# Side-chain swaps in a minibinder against a Klebsiella replication initiation protein

This site on the Klebsiella replication initiation protein posed a mixed chemical problem. Aromatic, aliphatic and sulfur-containing side chains lay beside loops and charged groups, so a binder had to cover greasy surface without stranding polar atoms away from water.

Target sequence: MNALLMAMCFYYDPLSNKVLRSLREIALECGLATKSLSGEVSITRAIRALESLEKDFEFVACSSDCYSTAEIFFTPKLFEFLGVFPLSLSEARLKCLAAKNSGRESADE

Starting minibinder, 91 residues: SAQDREAHAIITRIMRLFFRAGDARDAGDVPAVRKLKRQLNENFDAVEKLLASMGPSEAKHSMTETAILMKGLTIKMFATIEKEIAAAENS

Computed backbone of the complex, before any changes:
Amino acid sequence: MNALLMAMCFYYDPLSNKVLRSLREIALECGLATKSLSGEVSITRAIRALESLEKDFEFVACSSDCYSTAEIFFTPKLFEFLGVFPLSLSEARLKCLAAKNSGRESADE
Amino acid sequence: SAQDREAHAIITRIMRLFFRAGDARDAGDVPAVRKLKRQLNENFDAVEKLLASMGPSEAKHSMTETAILMKGLTIKMFATIEKEIAAAENS
């Protein structure tokens, strides 16, 4: 549960306010799940943790009941819990957007 | 860039240390929890200094936001863990 939330923070996109990876992708990429040779991912523990984060803690909102492929959004309750004020995240989002618009593909020069 | 790769490596290490702290909590291993808390703090300090020294870029801003969220979560988790440790020592 805490491990899943940390991994979701790792993939969180402040511009869209959602986790850019599905639960299956997060579990696979972070080593939180068992992957099969067929490309299927066993993520039962991740599903249980995500369900608790949505239903018990209300830290996330999922776009569907199919947790393995649902889009995951962070809620204001999560940000309040973490002590990360919406204004500071909004400032960070604006800086991220400004960096993209400036065309700074060559950060090294 | 080399700085981008280094910052990303520290962030990845922070995530792994956080997982180990959760495992140590579940095992009731208080010395390990406290050691992992110190290691997490050290790595947050390191990545914050590195990110601050980097020039403006999409990678810097994205990783800075990631570190802010991860630090908030880490602080909250350890606040709960420290309450649990205190309660157990008083029982």

The binder faced the target with its first and third helices. All structures and binding effects here were computed, not measured, and may be mistaken.

## Leu73Glu and Lys76Gly

With Leu73Glu and Lys76Gly in place, the binder was predicted to hold the target far more loosely. On helix 3, Leu73 had rested against target Leu5, Met6 and Leu82, while Lys76 had hydrogen-bonded to the backbone of target Phe81. The candidate could not be placed reliably. Burying a charge and putting glycine in a helix could both have contributed.

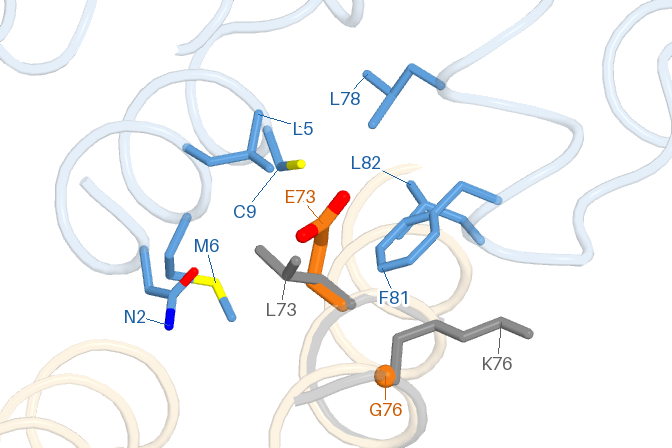
Leu73Glu and Lys76Gly are overlaid on the earlier pose near target Leu5, Met6, Phe81 and Leu82, with old side chains gray, new ones orange and target residues blue. Each close-up shows one of several predicted models, with close polar atoms joined by dashes; the text follows the consensus of the predictions, so the two can differ.

## Met70Phe and Leu73Tyr

When Met70Phe and Leu73Tyr were introduced, predicted binding declined sharply. Both original helix 3 residues had touched target Met6, and no dependable arrangement emerged for their replacements. The rigid rings may have been too bulky there.

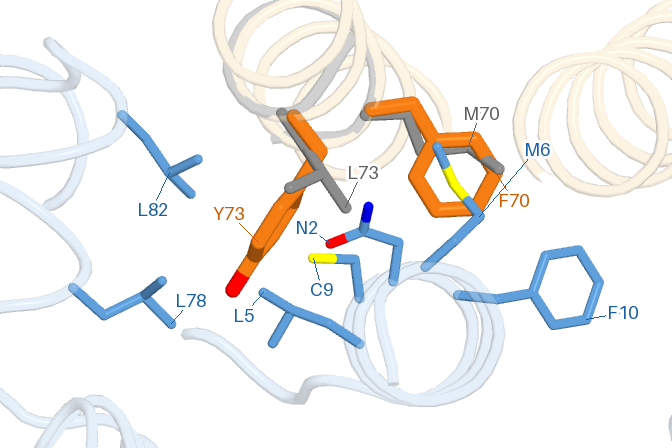
Met70Phe and Leu73Tyr are overlaid on the earlier pose near target Leu5, Met6 and Leu82.

## Met15Phe

The Met15Phe candidate showed poorer predicted binding. Met15, on helix 1, had fitted against target Met6, Ala7 and Phe10, whereas the variant's placement was uncertain. Phenylalanine is also hydrophobic, so methionine's slim, flexible shape probably mattered.

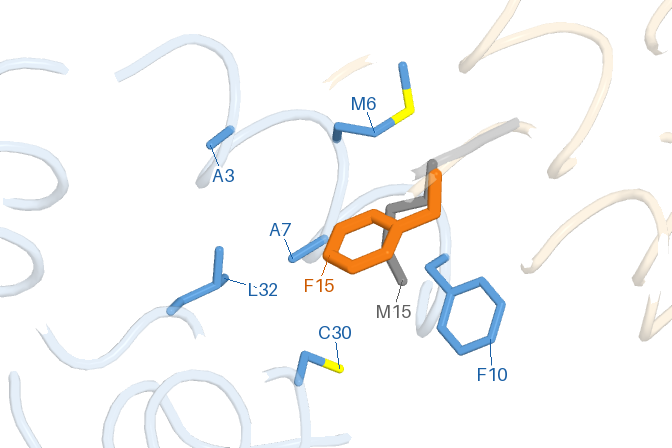
Met15Phe is shown with target Met6, Ala7 and Phe10.

## His8Val and Met15Leu

For His8Val with Met15Leu, the computed verdict was a large loss. On helix 1, His8 had only grazed target Phe10, making the better-engaged Met15 the likelier source of trouble. Branched leucine may not have fitted its space, though no trustworthy pose was available to check. The starting design remained the current lead.

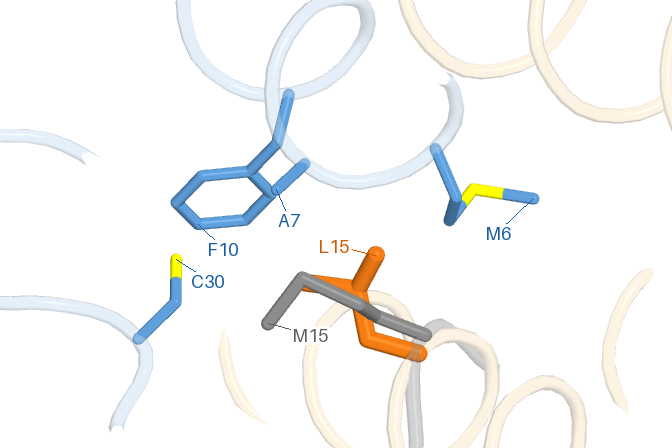
Met15Leu is overlaid on the earlier pose beside target Met6, Ala7 and Phe10.

## Thr12Arg

With Thr12Arg in place, the binder was predicted to hold the target far more tightly. Threonine on helix 1 had scarcely reached target Phe10. Arginine lay against that ring and formed a salt bridge with target Glu29, its long stem and charged tip apparently suiting this border between greasy and acidic surface. Although binder Thr66 lost contact with target Phe10, this candidate became the current lead.

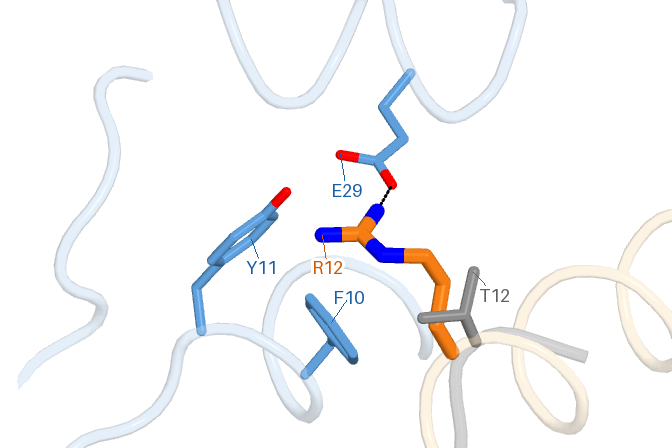
Thr12Arg is shown with target Phe10, Tyr11 and Glu29.

## Pro31Lys and Met77Leu

When Pro31Lys and Met77Leu were introduced into the current lead, predicted binding held steady. Position 31 on helix 2 made no lasting target contact in either form, and position 77 on helix 3 still only brushed target Asn2. Neither swap was kept.

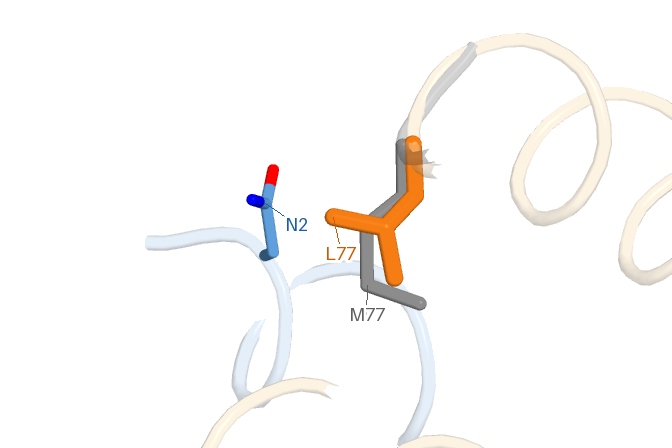
Met77Leu is shown beside target Asn2.

## Phe19Asp and Leu73Thr

The Phe19Asp and Leu73Thr candidate showed much poorer predicted binding and was set aside. Phe19 on helix 1 had covered target Ala3, Met6 and Cys30, and Leu73 had met the same methionine from helix 3. The variant had no reliable placement, plausibly because smaller, polar side chains removed hydrophobic cover from both helices.

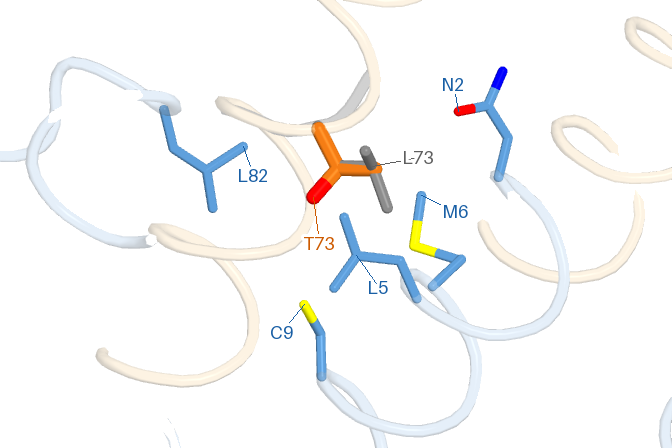
Leu73Thr is shown with target Leu5, Met6 and Leu82.

## Leu73Tyr and Lys76Thr

For Leu73Tyr with Lys76Thr, the computed verdict was a large loss, and the current lead stood. Leu73's hydrophobic contacts and Lys76's bond to target Phe81 gave way to an uncertain pose. Charged, small polar and aromatic replacements had now all accompanied large losses, suggesting that position 73 needed a medium aliphatic residue, although it was never changed alone.

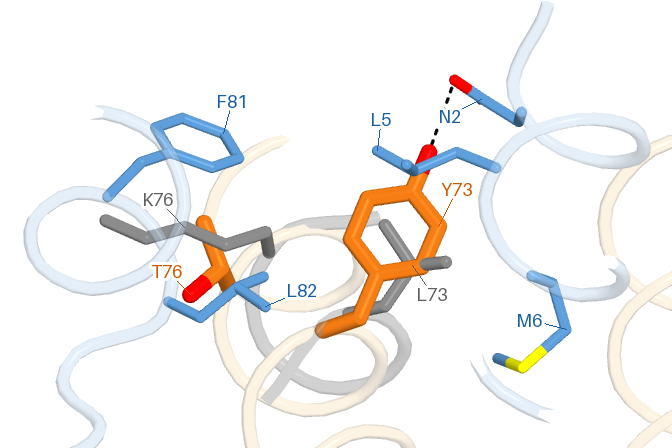
Leu73Tyr and Lys76Thr are shown with target Leu5, Met6, Phe81 and Leu82.

## Phe18His

With Phe18His, the binder was expected to bind more loosely, and the swap was dropped. Phenylalanine on helix 1 had contacted target Asn2 and Met6, but histidine retained only the methionine. The smaller, more polar ring probably covered this surface less well.

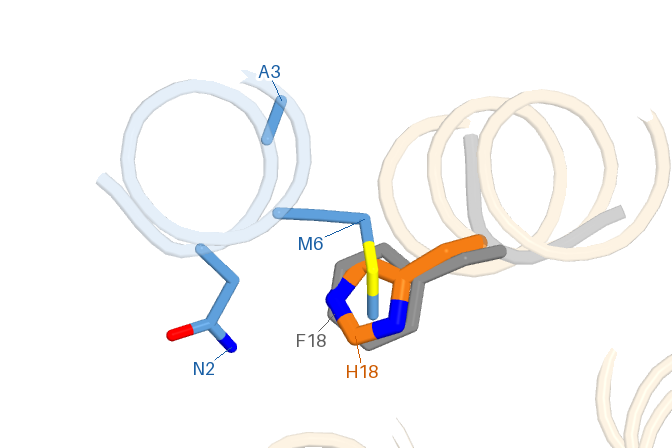
Phe18His is shown with target Asn2, Ala3 and Met6.

## Phe19Leu and Ser62Lys

When Phe19Leu and Ser62Lys were introduced, predicted binding hardly moved. Leu19 still touched target Ala3 and Cys30 but lost Met6. On helix 3, Ser62 had skimmed target Pro14 and Cys96, while lysine leaned on that proline and formed a salt bridge with target Asp13. A loss and a gain may have cancelled, or both may have been small. Neither swap was retained.

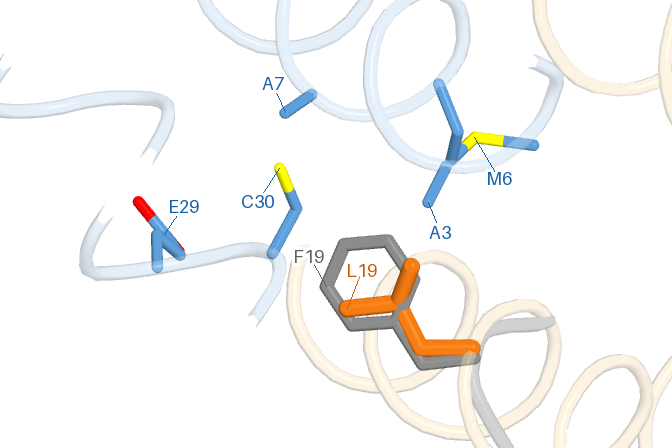
Phe19Leu is shown with target Ala3, Met6 and Cys30.

## Lys76Gln

The Lys76Gln candidate showed essentially unchanged predicted binding and was not kept. Glutamine stayed against target Phe81 without the backbone hydrogen bond, and binder Glu58 lost touch with target Lys100. That bond therefore seemed dispensable, pointing further toward Leu73 in the earlier paired losses.

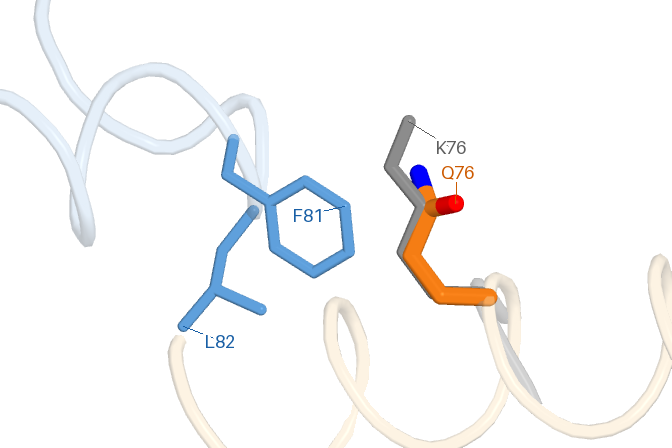
Lys76Gln is shown with target Phe81 and Leu82.

## Ile11Leu and Arg16His

For Ile11Leu with Arg16His, both on helix 1, the computed verdict was a gain. Leu11 met target Phe10 as isoleucine had. Arg16 had lacked a stable partner, whereas histidine touched and hydrogen-bonded to target Glu29.

Elsewhere, binder Arg12 gained a hydrogen bond to target Tyr11, binder Thr66 regained target Phe10, and binder Glu58 lost target Lys100. The added polar bonds were a plausible cause, but neither swap was isolated. Both entered the current lead.

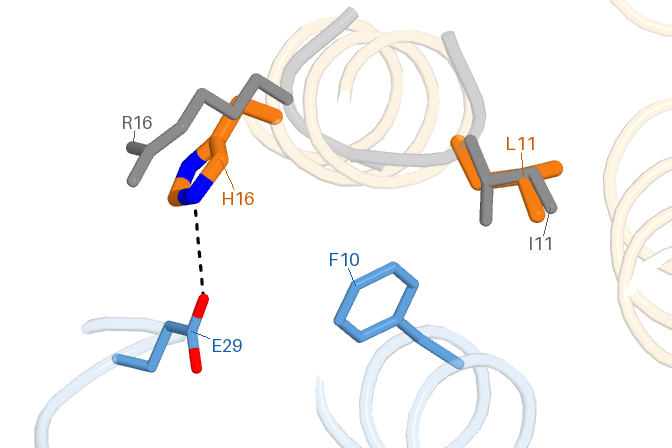
Ile11Leu and Arg16His are shown with target Phe10 and Glu29.

## Glu65Leu and Thr66Asn

With Glu65Leu and Thr66Asn on helix 3, the binder was predicted to bind far more tightly. Glu65 had lain against target Pro14, Leu89 and Ala92, nonpolar company for a carboxylate. Leucine kept those contacts and added target Tyr12. Position 66 traded contact with target Phe10 for hydrogen bonds to the backbone of target Cys9 and Tyr12.

Binder Leu69 also reached target Leu82, while binder Ile68 eased away from target Val84. Binder Glu58 returned to target Lys100, close to the like charge of target Asp13. Better hydrophobic matching and satisfied backbone groups could each explain the gain, and the pair was carried forward.

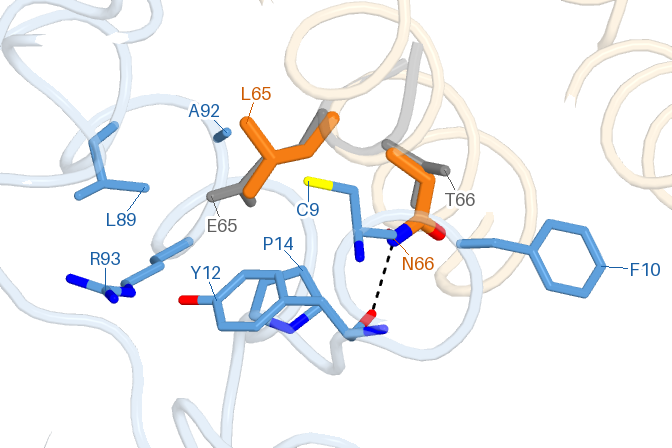
Glu65Leu and Thr66Asn are shown with target Cys9, Tyr12, Pro14, Leu89 and Ala92.

## His16Arg and Thr74Tyr

When His16Arg and Thr74Tyr were introduced, predicted binding held level, so the current lead stayed. Position 16 lost its bond to target Glu29, and binder Phe19 lost target Met6, which position 74 on helix 3 only grazed in either form. These contacts did not explain the neutral result, which cautioned against crediting His16 alone for the earlier gain.

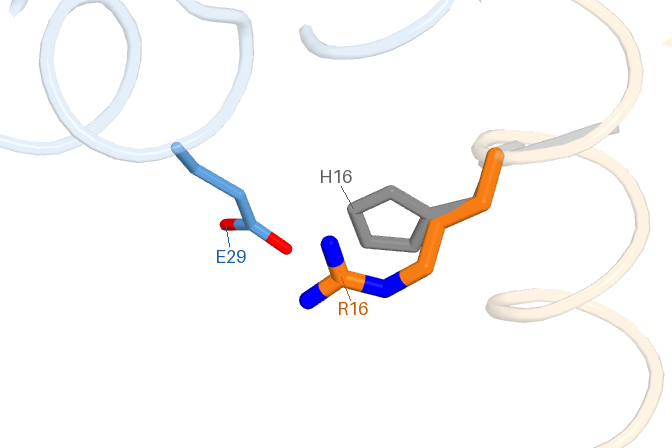
His16Arg is shown beside target Glu29.

## His61Trp

The His61Trp candidate showed about the same predicted binding and was not adopted. Either ring on helix 3 rested against target Lys95 and Cys96, so the extra bulk apparently found nothing new to grip.

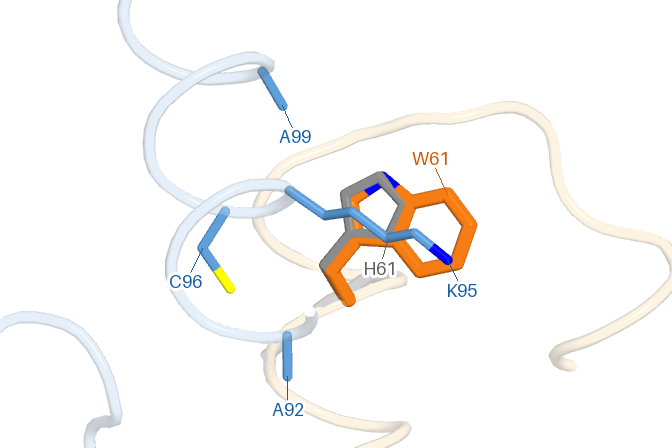
His61Trp is shown with target Lys95 and Cys96.

## Glu58Leu and Ile68Gln

For Glu58Leu with Ile68Gln, both on helix 3, the computed verdict was neutral. Leu58 removed the charge near target Asp13 and exchanged target Lys100 for Cys96. Position 68 remained marginal to target Val84, which binder Leu69 now contacted. The repulsion may have cost little at the interface's edge. Neither swap was kept.

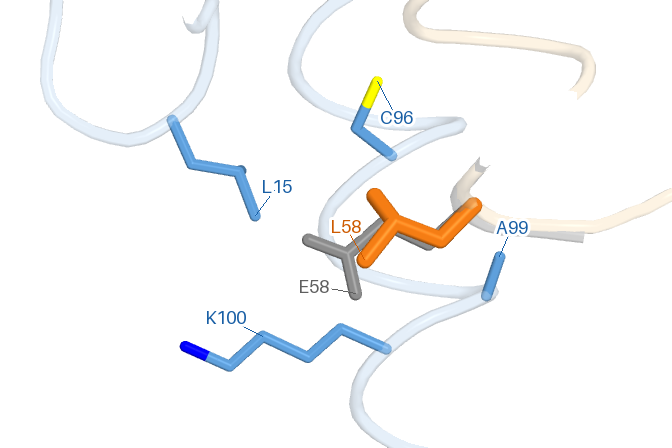
Glu58Leu is shown with target Cys96 and Lys100.

## His8Val

With His8Val alone, the binder was predicted to bind as before, and histidine was retained. His8 lay against target Phe10 in the current lead, while valine hardly reached it. This tolerance suggested that Met15Leu drove the earlier joint loss, although the surrounding sequence had since changed.

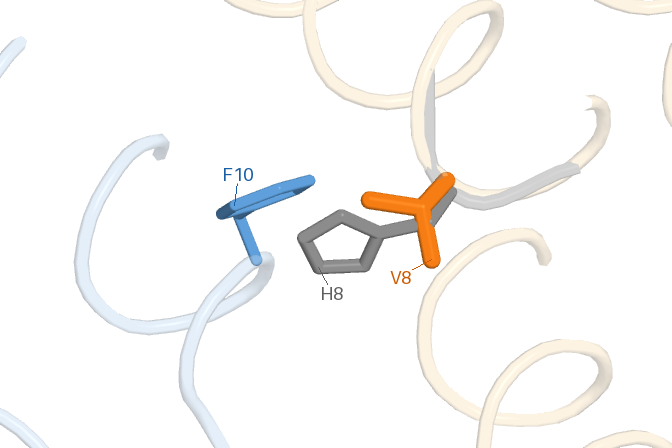
His8Val is shown beside target Phe10.

## The best design and what the target favored

The best design carried Ile11Leu, Thr12Arg, Arg16His, Glu65Leu and Thr66Asn. It was predicted to bind far better than the start, with a confidently modelled interface.

Final sequence: SAQDREAHAILRRIMHLFFRAGDARDAGDVPAVRKLKRQLNENFDAVEKLLASMGPSEAKHSMTLNAILMKGLTIKMFATIEKEIAAAENS

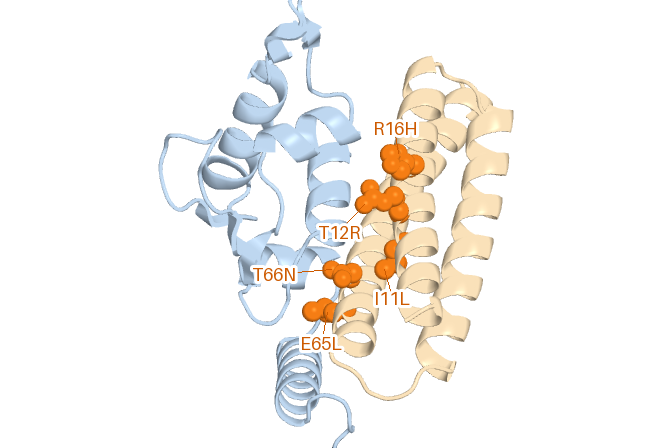
The whole final complex is shown with the target pale blue, the binder pale orange and side chains that differ from the start as orange spheres.

The predictions favored a hydrophobic center around target Met6 and Phe10, with flexible methionine at binder position 15, phenylalanine at 18 and leucine at 73, supported by nonpolar residues at 11, 19, 69 and 70. Beside that center, they favored arginine at 12, spanning target Phe10 and Glu29. They also favored two binder pairs: Leu11 with His16 and, more strongly, Leu65 on nonpolar surface with Asn66 bonding to target backbone.

Binder positions 8, 31, 58, 61, 62, 68, 74, 76 and 77 each tolerated a swap without predicted benefit. The changes to avoid, by these predictions, were ringed or branched replacements for Met15, a more polar ring at 18 and, on evidence from paired swaps only, charge at 19, aromatic bulk at 70, and polarity or bulk at 73.